Target, a DNA-binding MltR family transcriptional regulator from Enterobacterales: MTVFTEDQVLEMLSGQTNLNDFLHAANAILLSGIKQFLPHLFINNDEDIREFAVKPLLAKSGPLDSIDVSLRLIYALGKIKKPVYADILLFSQLDEHLKAGAEIVEFHEETAYEFIQNLSCVTDNTLMFQSVEKMKFAGFETFSKARYGNLVRTALSLAVTDLLKELTYECDADH

Starting nanobody, numbered sequentially along its chain: DVQLVESGGGLVQPGGSLRLSCAASESISSLHPMAWYRQGPGEQRELVAVIRANGSPYYADSVKGRFTISRDNAKNMVYLLMSNLRPEDTAVYYCNRSAGNPWGQGTQVTVSS

Structure prediction before any mutation:
Amino acid sequence: MTVFTEDQVLEMLSGQTNLNDFLHAANAILLSGIKQFLPHLFINNDEDIREFAVKPLLAKSGPLDSIDVSLRLIYALGKIKKPVYADILLFSQLDEHLKAGAEIVEFHEETAYEFIQNLSCVTDNTLMFQSVEKMKFAGFETFSKARYGNLVRTALSLAVTDLLKELTYECDADH
Amino acid sequence: DVQLVESGGGLVQPGGSLRLSCAASESISSLHPMAWYRQGPGEQRELVAVIRANGSPYYADSVKGRFTISRDNAKNMVYLLMSNLRPEDTAVYYCNRSAGNPWGQGTQVTVSS
């Protein structure tokens, strides 16, 4: 069972040079978090239930090996709040959209900025979001595209770590 | 590119209210955030409010509690209801899908006694 620490997530995401590769990595990390959370939703003290129902549901290519389906289940059971549900869904939707296209999207491009505006977890990070806004509207005569792009990647990386915290199931705690 | 036309600006006294409107030339998908920006004399353009794809709003600290952003996708409209206006709110107000879409002419809001 792979549990990503905050430092591991940030290291994995800092190496991504464009939004396309970033979203692919981020969605793999988010899916891993979902798959670590899901077993806690089921009755696991019966070997037949675990072996013949839970395992097949969670298996690779199983019905819960999908962000869309699994996220809706977690949300419907009241285990995450609407802003978290909406943000993770946006990560999945943009990843699918960019996979369908042919273009490589850089972090400094408008697609990434539009994405940030849609994300509650980024806009709620007031200091980070204000920094993105300030650098964006100061213009590239003042700050390079590369420097702005690095700030955008950082903001999105922190968003992924924040969303993962909402998917963490603590032992002895009721969610 | 989507053409955006701002309206509803004007001269208003401190404490007054205005409703800004933004008409889009074509349907704006509910997947896109829409935003209001403003630019005061000699200042850089700054974000005022966002209406996210999920319908939730974001407000800059300077306007939180006084301004309300909304959208009507059926009419291709975005609104900014401004209440309790202050002289510091004096600016040209712009709406945009994102900062990269071409800017319209904006609508002037002047708050003066």
């Amino acid at each position: 069972m792979t549990v990503f620490t905050e430092d591991q997530v940030l290291e994995m995401l800092s190496g991504q040079t464009n939004l396309n590769d970033f979203l692919h990595a981020a969605n793999a990390i988010l899916l891993s978090g979902i798959k670590q959370f899901l077993p806690h939703l089921f009755i696991n003290n019966d070997e037949d239930i675990r072996e013949f129902a839970v395992k097949p549901l969670l298996a690779k290519s199983g019905p819960l090996d999908s962000i869309d389906v699994s996220l809706r289940l977690i949300y419907a059971l009241g285990k995450i709040k609407k802003p978290v549900y909406a943000d993770i869904l946006l990560f999945s939707q943009l990843d699918e959209h960019l996979k369908a296209g042919a273009e490589i999207v850089e972090f400094h491009e408008e697609t990434a900025y539009e994405f940030i505006q849609n994300l509650s977890c980024v806009t709620d990070n007031t200091l980070m979001f204000q920094s993105v806004e300030k650098m964006k509207f100061a213009g590239f005569e003042t700050f390079s595209k590369a420097r702005y792009g690095n700030l955008v990647r950082t903001a999105l990386s922190l968003a992924v770590t924040d969303l993962l915290k909402e998917l963490t199931y603590e032992c002895d705690a009721d969610h | 590119d989507v053409q955006l036309v701002e309206s509803g600006g004007g001269l208003v006294q401190p404490g007054g209210s205005l409703r800004l409107s933004c008409a889009a030339s074509e349907s704006i998908s509910s997947l896109h955030p829409m935003a209001w920006y403003r630019q005061g004399p000699g200042e850089q353009r700054e974000l005022v409010a966002v209406i996210r794809a999920n319908g939730s709003p974001y407000y800059a600290d300077s306007v939180k509690g006084r301004f309300t952003i909304s959208r009507d996708n059926a009419k291709n409209m975005v609104y900014l209801l401004m209440s309790n206006l202050r002289p510091e709110d004096t600016a040209v107000y712009y709406c945009n899908r994102s900062a990269g879409n071409p800017w319209g002419q904006g609508t002037q809001v002047t708050v003066s006694s």

All structures and binding effects here are computed predictions, so experiments might show something different.

## Mutant 1: Arg52Gln

Is binding to the target preserved in the nanobody's Arg52Gln mutant?

Prediction: No, it is greatly reduced. In the starting design, Arg52 in CDR2 hydrogen-bonds to the target's Thr123 and Gln117 backbone, and rests against Asn118 and Ser120. Glutamine is shorter and uncharged, so it may be unable to span these residues. The mutant has no reliable modelled pose, and the starting sequence remains the working design.

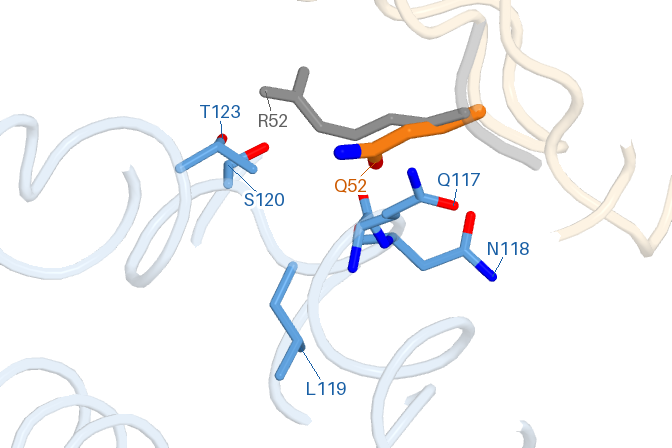
Arg52Gln laid onto the earlier pose, with the old side chain gray, the new one orange and target residues Gln117, Asn118, Ser120 and Thr123 blue. In every panel, a dashed line is a polar contact in that particular model; only those that persist from model to model count as bonds in the text.

## Mutant 2: Arg52Tyr, Tyr58Met and Ala99Phe

Is the interaction likely to be reinforced by Arg52Tyr, Tyr58Met and Ala99Phe together?

Prediction: No, it is likely to be severely undermined. Besides replacing Arg52, these edits alter CDR2's Tyr58, which lies against the target's Thr123 and Phe129, and CDR3's Ala99, which touches the target's Phe137. No convincing complex emerges, and the loss cannot be divided among the edits. None is kept.

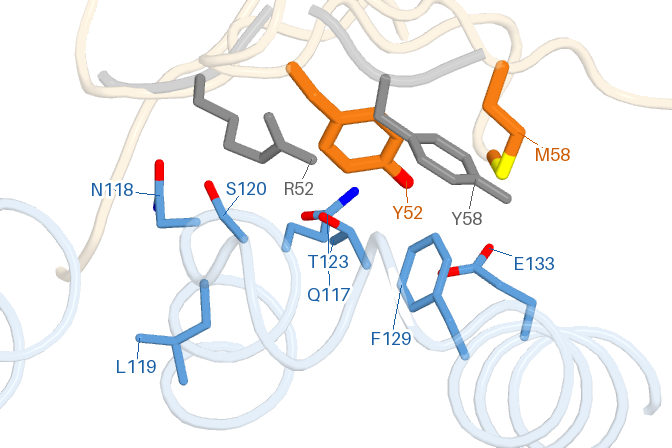
Arg52Tyr and Tyr58Met near target residues Gln117, Asn118, Thr123 and Phe129.

## Mutant 3: Arg52Phe

How would you characterise the effect of Arg52Phe on binding?

Prediction: Unfavourable, as binding suffers greatly. Phenylalanine offers bulk, but its ring cannot form arginine's hydrogen bonds to the target's Gln117 and Thr123, and the nanobody's placement becomes uncertain. This polar patch seems to need more than a large side chain, so Arg52 stays.

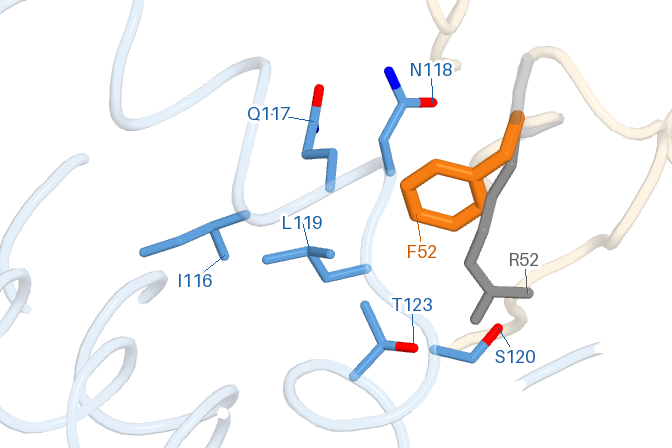
Arg52Phe laid onto the earlier pose, beside target residues Gln117, Asn118, Ser120 and Thr123.

## Mutant 4: Tyr58Asn

Is the effect of Tyr58Asn on interface affinity enhancing, neutral or detrimental?

Prediction: Strongly detrimental. The tyrosine ring gives the target's Thr123 and Phe129 a broad surface to lean on. Small, polar asparagine probably cannot cover that patch, although the modelled complex is too uncertain to show its contacts. The edit is dropped.

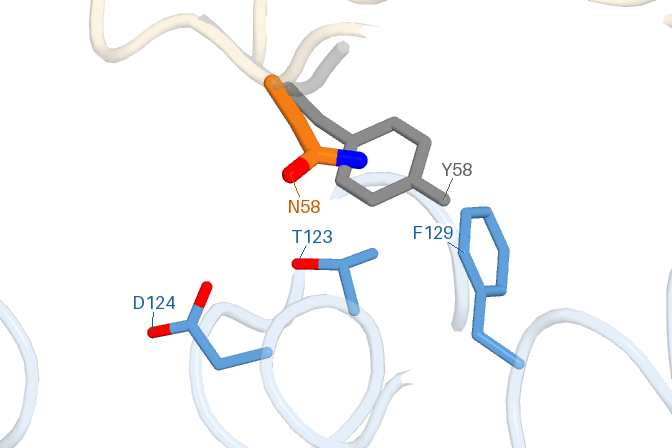
Tyr58Asn with target residues Thr123, Asp124 and Phe129.

## Mutant 5: Pro33Asn, Tyr58Phe and Ser98Gly

Is binding preserved in the mutant carrying Pro33Asn, Tyr58Phe and Ser98Gly?

Prediction: No, it falls sharply. Pro33 in CDR1 sits against the target's Glu114, Gln117 and Asn118, while Ser98 in CDR3 only grazes Glu110 and Glu114. Tyr58Phe keeps the ring and removes its hydroxyl. With no dependable pose, this mutant alone cannot show which edit does the harm. The working design is unchanged.

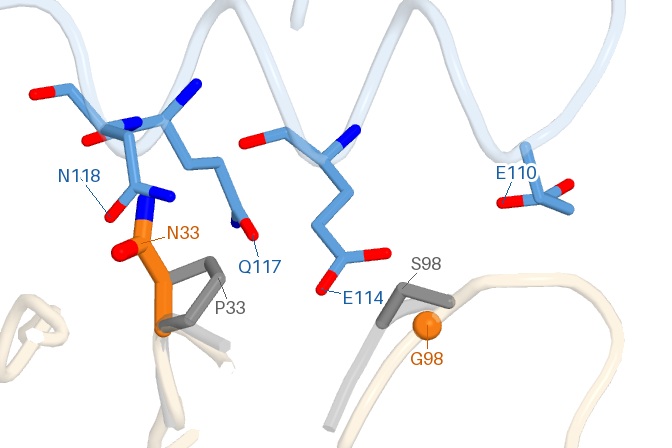
Pro33Asn and Ser98Gly laid onto the earlier pose, with target residues Glu110, Glu114, Gln117 and Asn118.

## Mutant 6: Pro33Asn

Is Pro33Asn alone likely to reinforce the interaction?

Prediction: No, it is likely to undermine it badly. The nanobody again lacks a well-defined placement, so this edit could be enough to account for the previous result. Proline's rigid ring may both shape CDR1 and fit the target helix at Glu114, Gln117 and Asn118 in a way that flexible asparagine cannot. Pro33 stays.

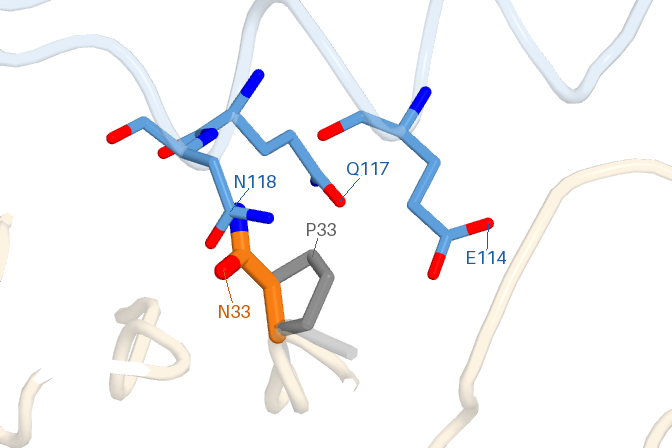
Pro33Asn laid onto the earlier pose, against target residues Glu114, Gln117 and Asn118.

## Mutant 7: Ala99Glu

How is the effect of Ala99Glu on binding best characterised?

Prediction: Unfavourable, with a large loss of binding. Alanine's methyl group meets the target's Phe137. Glutamate brings extra length and a negative charge to that nonpolar contact, which is plausibly costly, though no trustworthy pose confirms this. Ala99 is retained.

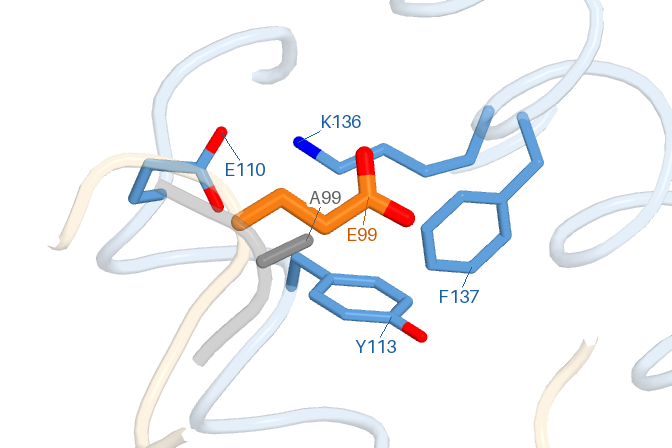
Ala99Glu laid onto the earlier pose, among target residues Glu110, Tyr113, Lys136 and Phe137.

## Mutant 8: Gly100Ala

Would you classify Gly100Ala as enhancing, neutral or detrimental to affinity?

Prediction: Enhancing. Gly100 in CDR3 hydrogen-bonds through its backbone to the target's Glu110. Alanine trades that bond for packing against the same residue, and the nanobody's framework Arg45 gains contact with the target's Phe137. The added methyl group may restrict the loop to a helpful shape. Gly100Ala joins the working design.

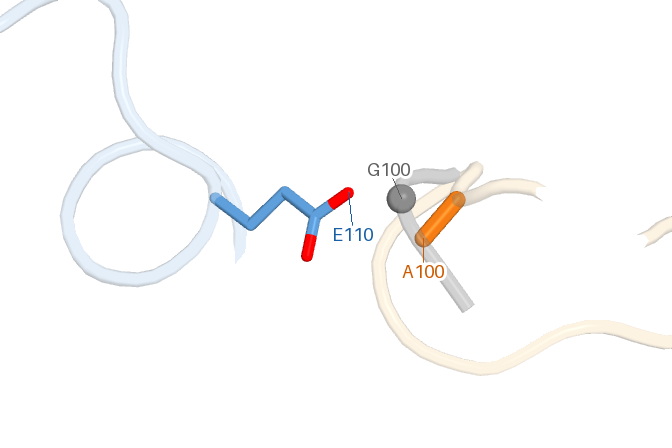
Gly100Ala beside target residue Glu110.

## Mutant 9: Tyr58Trp

Is binding to the target preserved with Tyr58Trp?

Prediction: No, it is much reduced. Tryptophan still touches the target's Thr123 and Phe129, and even adds a hydrogen bond to the Thr123 backbone. Elsewhere, however, the nanobody's His32, Arg45 and Ala99 lose their packing against the target's Glu114, Phe137 and Tyr113, respectively. The larger ring may shift the whole nanobody, outweighing the local gain. Tyr58 stays.

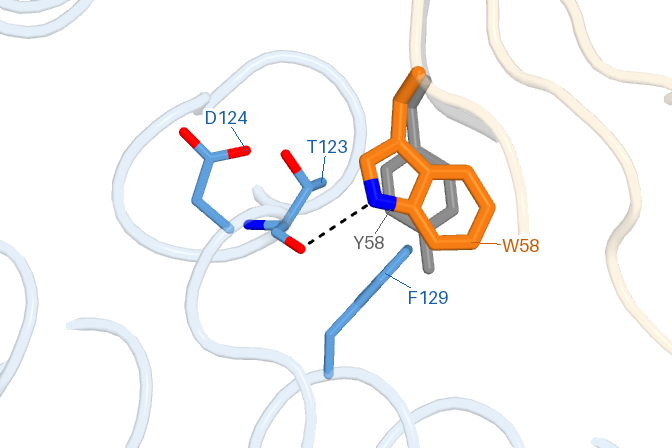
Tyr58Trp with target residues Thr123, Asp124 and Phe129.

## Mutant 10: Arg52Lys

Is the interaction likely to be reinforced by Arg52Lys?

Prediction: Yes, it is likely reinforced. Lysine keeps the hydrogen bond to the target's Thr123 and the contact with Asn118, and adds packing against Thr123. It gives up the Gln117 backbone bond and the Ser120 contact. Meanwhile, framework Asp61 gains a hydrogen bond to the target's Gln130, and the nanobody's Pro33 loses contact with Gln117.

Unlike glutamine or the aromatic replacements, lysine is long, flexible and positively charged, which may be the combination this site needs. Arg52Lys is carried forward.

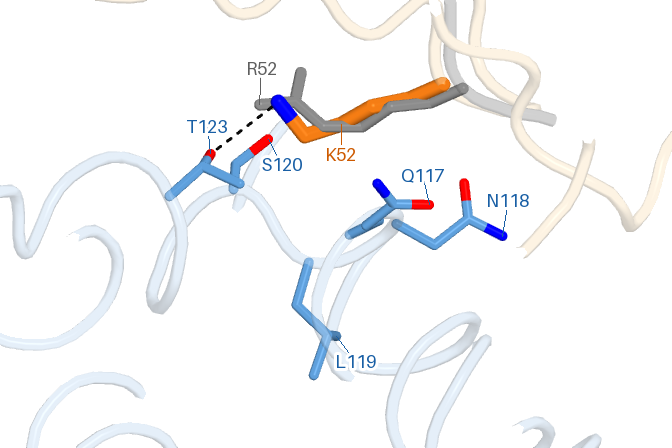
Arg52Lys with target residues Gln117, Asn118, Ser120 and Thr123.

## Mutant 11: Ala53Ser, Asn54His and Ser98Gly

How would you characterise the joint effect of Ala53Ser, Asn54His and Ser98Gly?

Prediction: Favourable, as binding improves. In CDR2, Ser53 keeps alanine's backbone hydrogen bond to the target's Asn118 and also bonds to it through its hydroxyl. His54 rests on the target's Ala86, as asparagine did, and Gly98, like serine, only brushes the target.

The nanobody's Lys52 now reaches the target's Gln117 backbone and Ser120, while CDR1's Leu31 loses its backbone bond to Asn118. The serine hydroxyl is a plausible contributor, but no mutant isolates any of these edits. All three enter the working design.

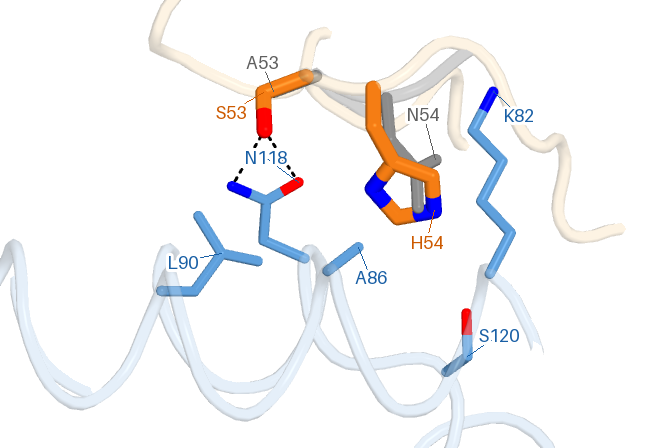
Asn54His and Ala53Ser near target residues Ala86, Leu90, Asn118 and Ser120.

## Mutant 12: His54Tyr

Is His54Tyr enhancing, neutral or detrimental for interface affinity?

Prediction: Roughly neutral. Tyrosine keeps the contact with the target's Ala86, extends to Leu89 and Leu90, and hydrogen-bonds to Gln93. However, the nanobody's Lys52 loses its hold on the target's Gln117 backbone and Ser120. Gains and losses may cancel, and His54 remains.

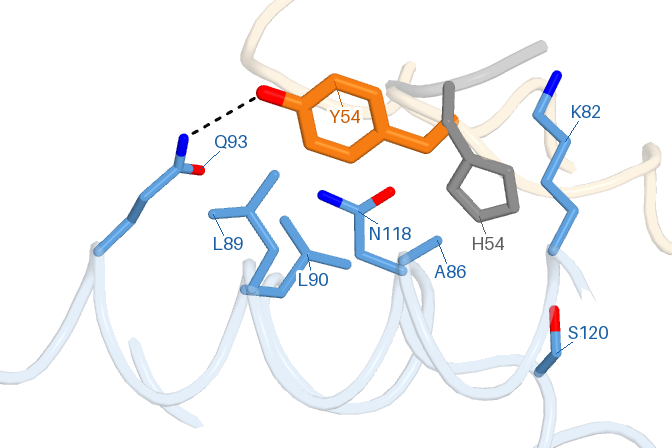
His54Tyr with target residues Ala86, Leu89, Leu90 and Gln93.

## Mutant 13: Arg97Asp

Does the Arg97Asp mutant preserve binding?

Prediction: No, binding drops steeply. Arg97 in CDR3 lies against the target's Glu114 and forms a salt bridge with it. Aspartate shortens the side chain and reverses its charge, probably turning attraction into repulsion. No credible bound arrangement is found, and Arg97 is kept.

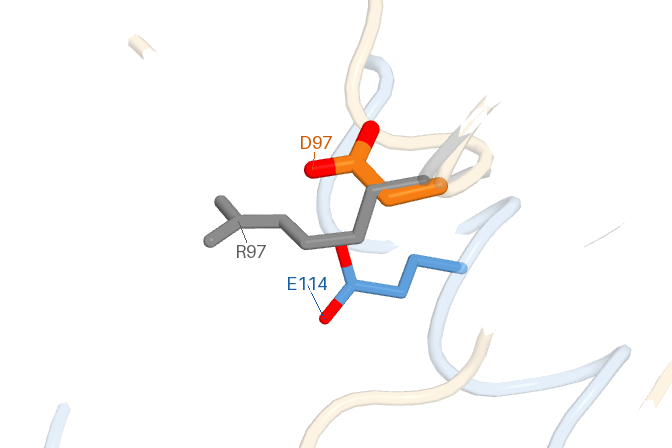
Arg97Asp laid onto the earlier pose, next to target residue Glu114.

## Mutant 14: Gly98Thr

Is Gly98Thr likely to reinforce the interaction?

Prediction: No, it is likely to undermine it. Neither residue makes much contact with the target, but with threonine the neighbouring Arg97 and Ala99 lose their packing against the target's Glu114 and Tyr113, respectively. A branched side chain may bend CDR3 away from a shape that glycine allows. The working design keeps Gly98.

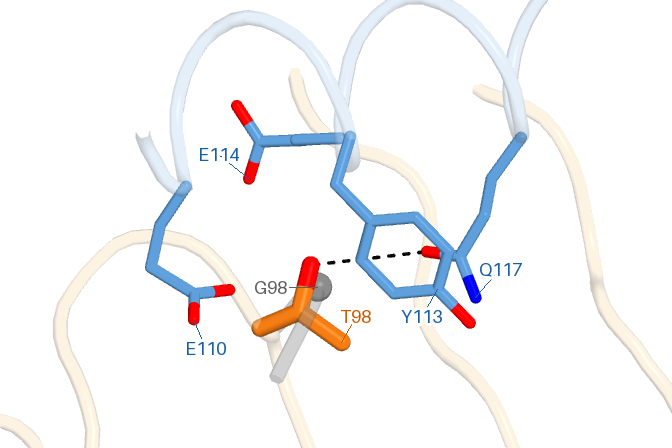
Gly98Thr with target residues Glu110, Tyr113, Glu114 and Gln117.

## Mutant 15: Leu31Phe

How would you describe the effect of Leu31Phe on binding?

Prediction: Neutral, with binding essentially unaltered. In the working design, Leu31 in CDR1 only skims the target's Asn118. Phenylalanine reaches the target's Gln93, but the contacts do not explain why this brings no gain. The edit is not adopted.

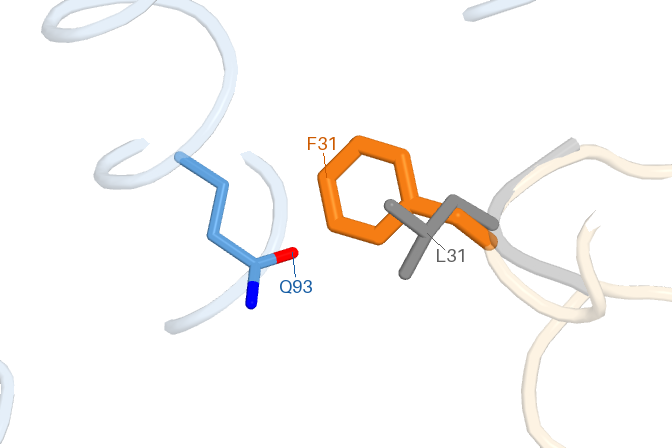
Leu31Phe beside target residue Gln93.

## What does this target want from a binder?

The best design overall is mutant 11, which carries Arg52Lys, Ala53Ser, Asn54His, Ser98Gly and Gly100Ala. It has a confidently modelled interface and is predicted to bind far better than the starting nanobody.

Final sequence: DVQLVESGGGLVQPGGSLRLSCAASESISSLHPMAWYRQGPGEQRELVAVIKSHGSPYYADSVKGRFTISRDNAKNMVYLLMSNLRPEDTAVYYCNRGAANPWGQGTQVTVSS

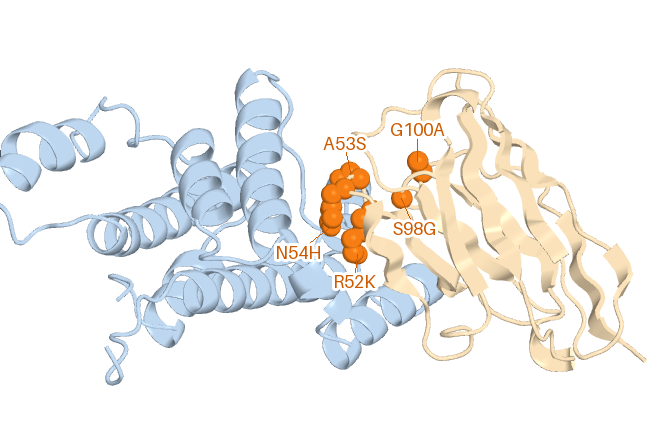
The whole final complex, with the target pale blue, the nanobody pale orange and the side chains that differ from the start as orange spheres.

The predictions favour a CDR2 that matches the target's polar patch at Gln117, Asn118, Ser120 and Thr123. That means a long, positively charged side chain at nanobody position 52, preferably lysine, and tyrosine at 58 against the target's Thr123 and Phe129. Ser53 and His54 are favoured as a set with Gly98, and position 54 also accepts tyrosine.

Around the target's Glu114, the favoured design supplies a positive charge from Arg97, a hydrogen bond from His32 and a compact ring from Pro33. Small residues suit CDR3 positions 98 to 100, with Ala99 meeting the target's Tyr113 and Phe137. The framework also contributes, though it is untested by edits: Tyr37, Gln44, Arg45 and Trp103 gather around the target's Phe137, and Leu47 covers the target's Phe129 and Glu133.

The predictions argue against glutamine or phenylalanine at nanobody position 52, asparagine at 33, asparagine or tryptophan at 58, acidic residues at 97 or 99, and threonine at 98. They also give little reason to add a larger ring just to gain local contacts, especially when established ones are lost elsewhere.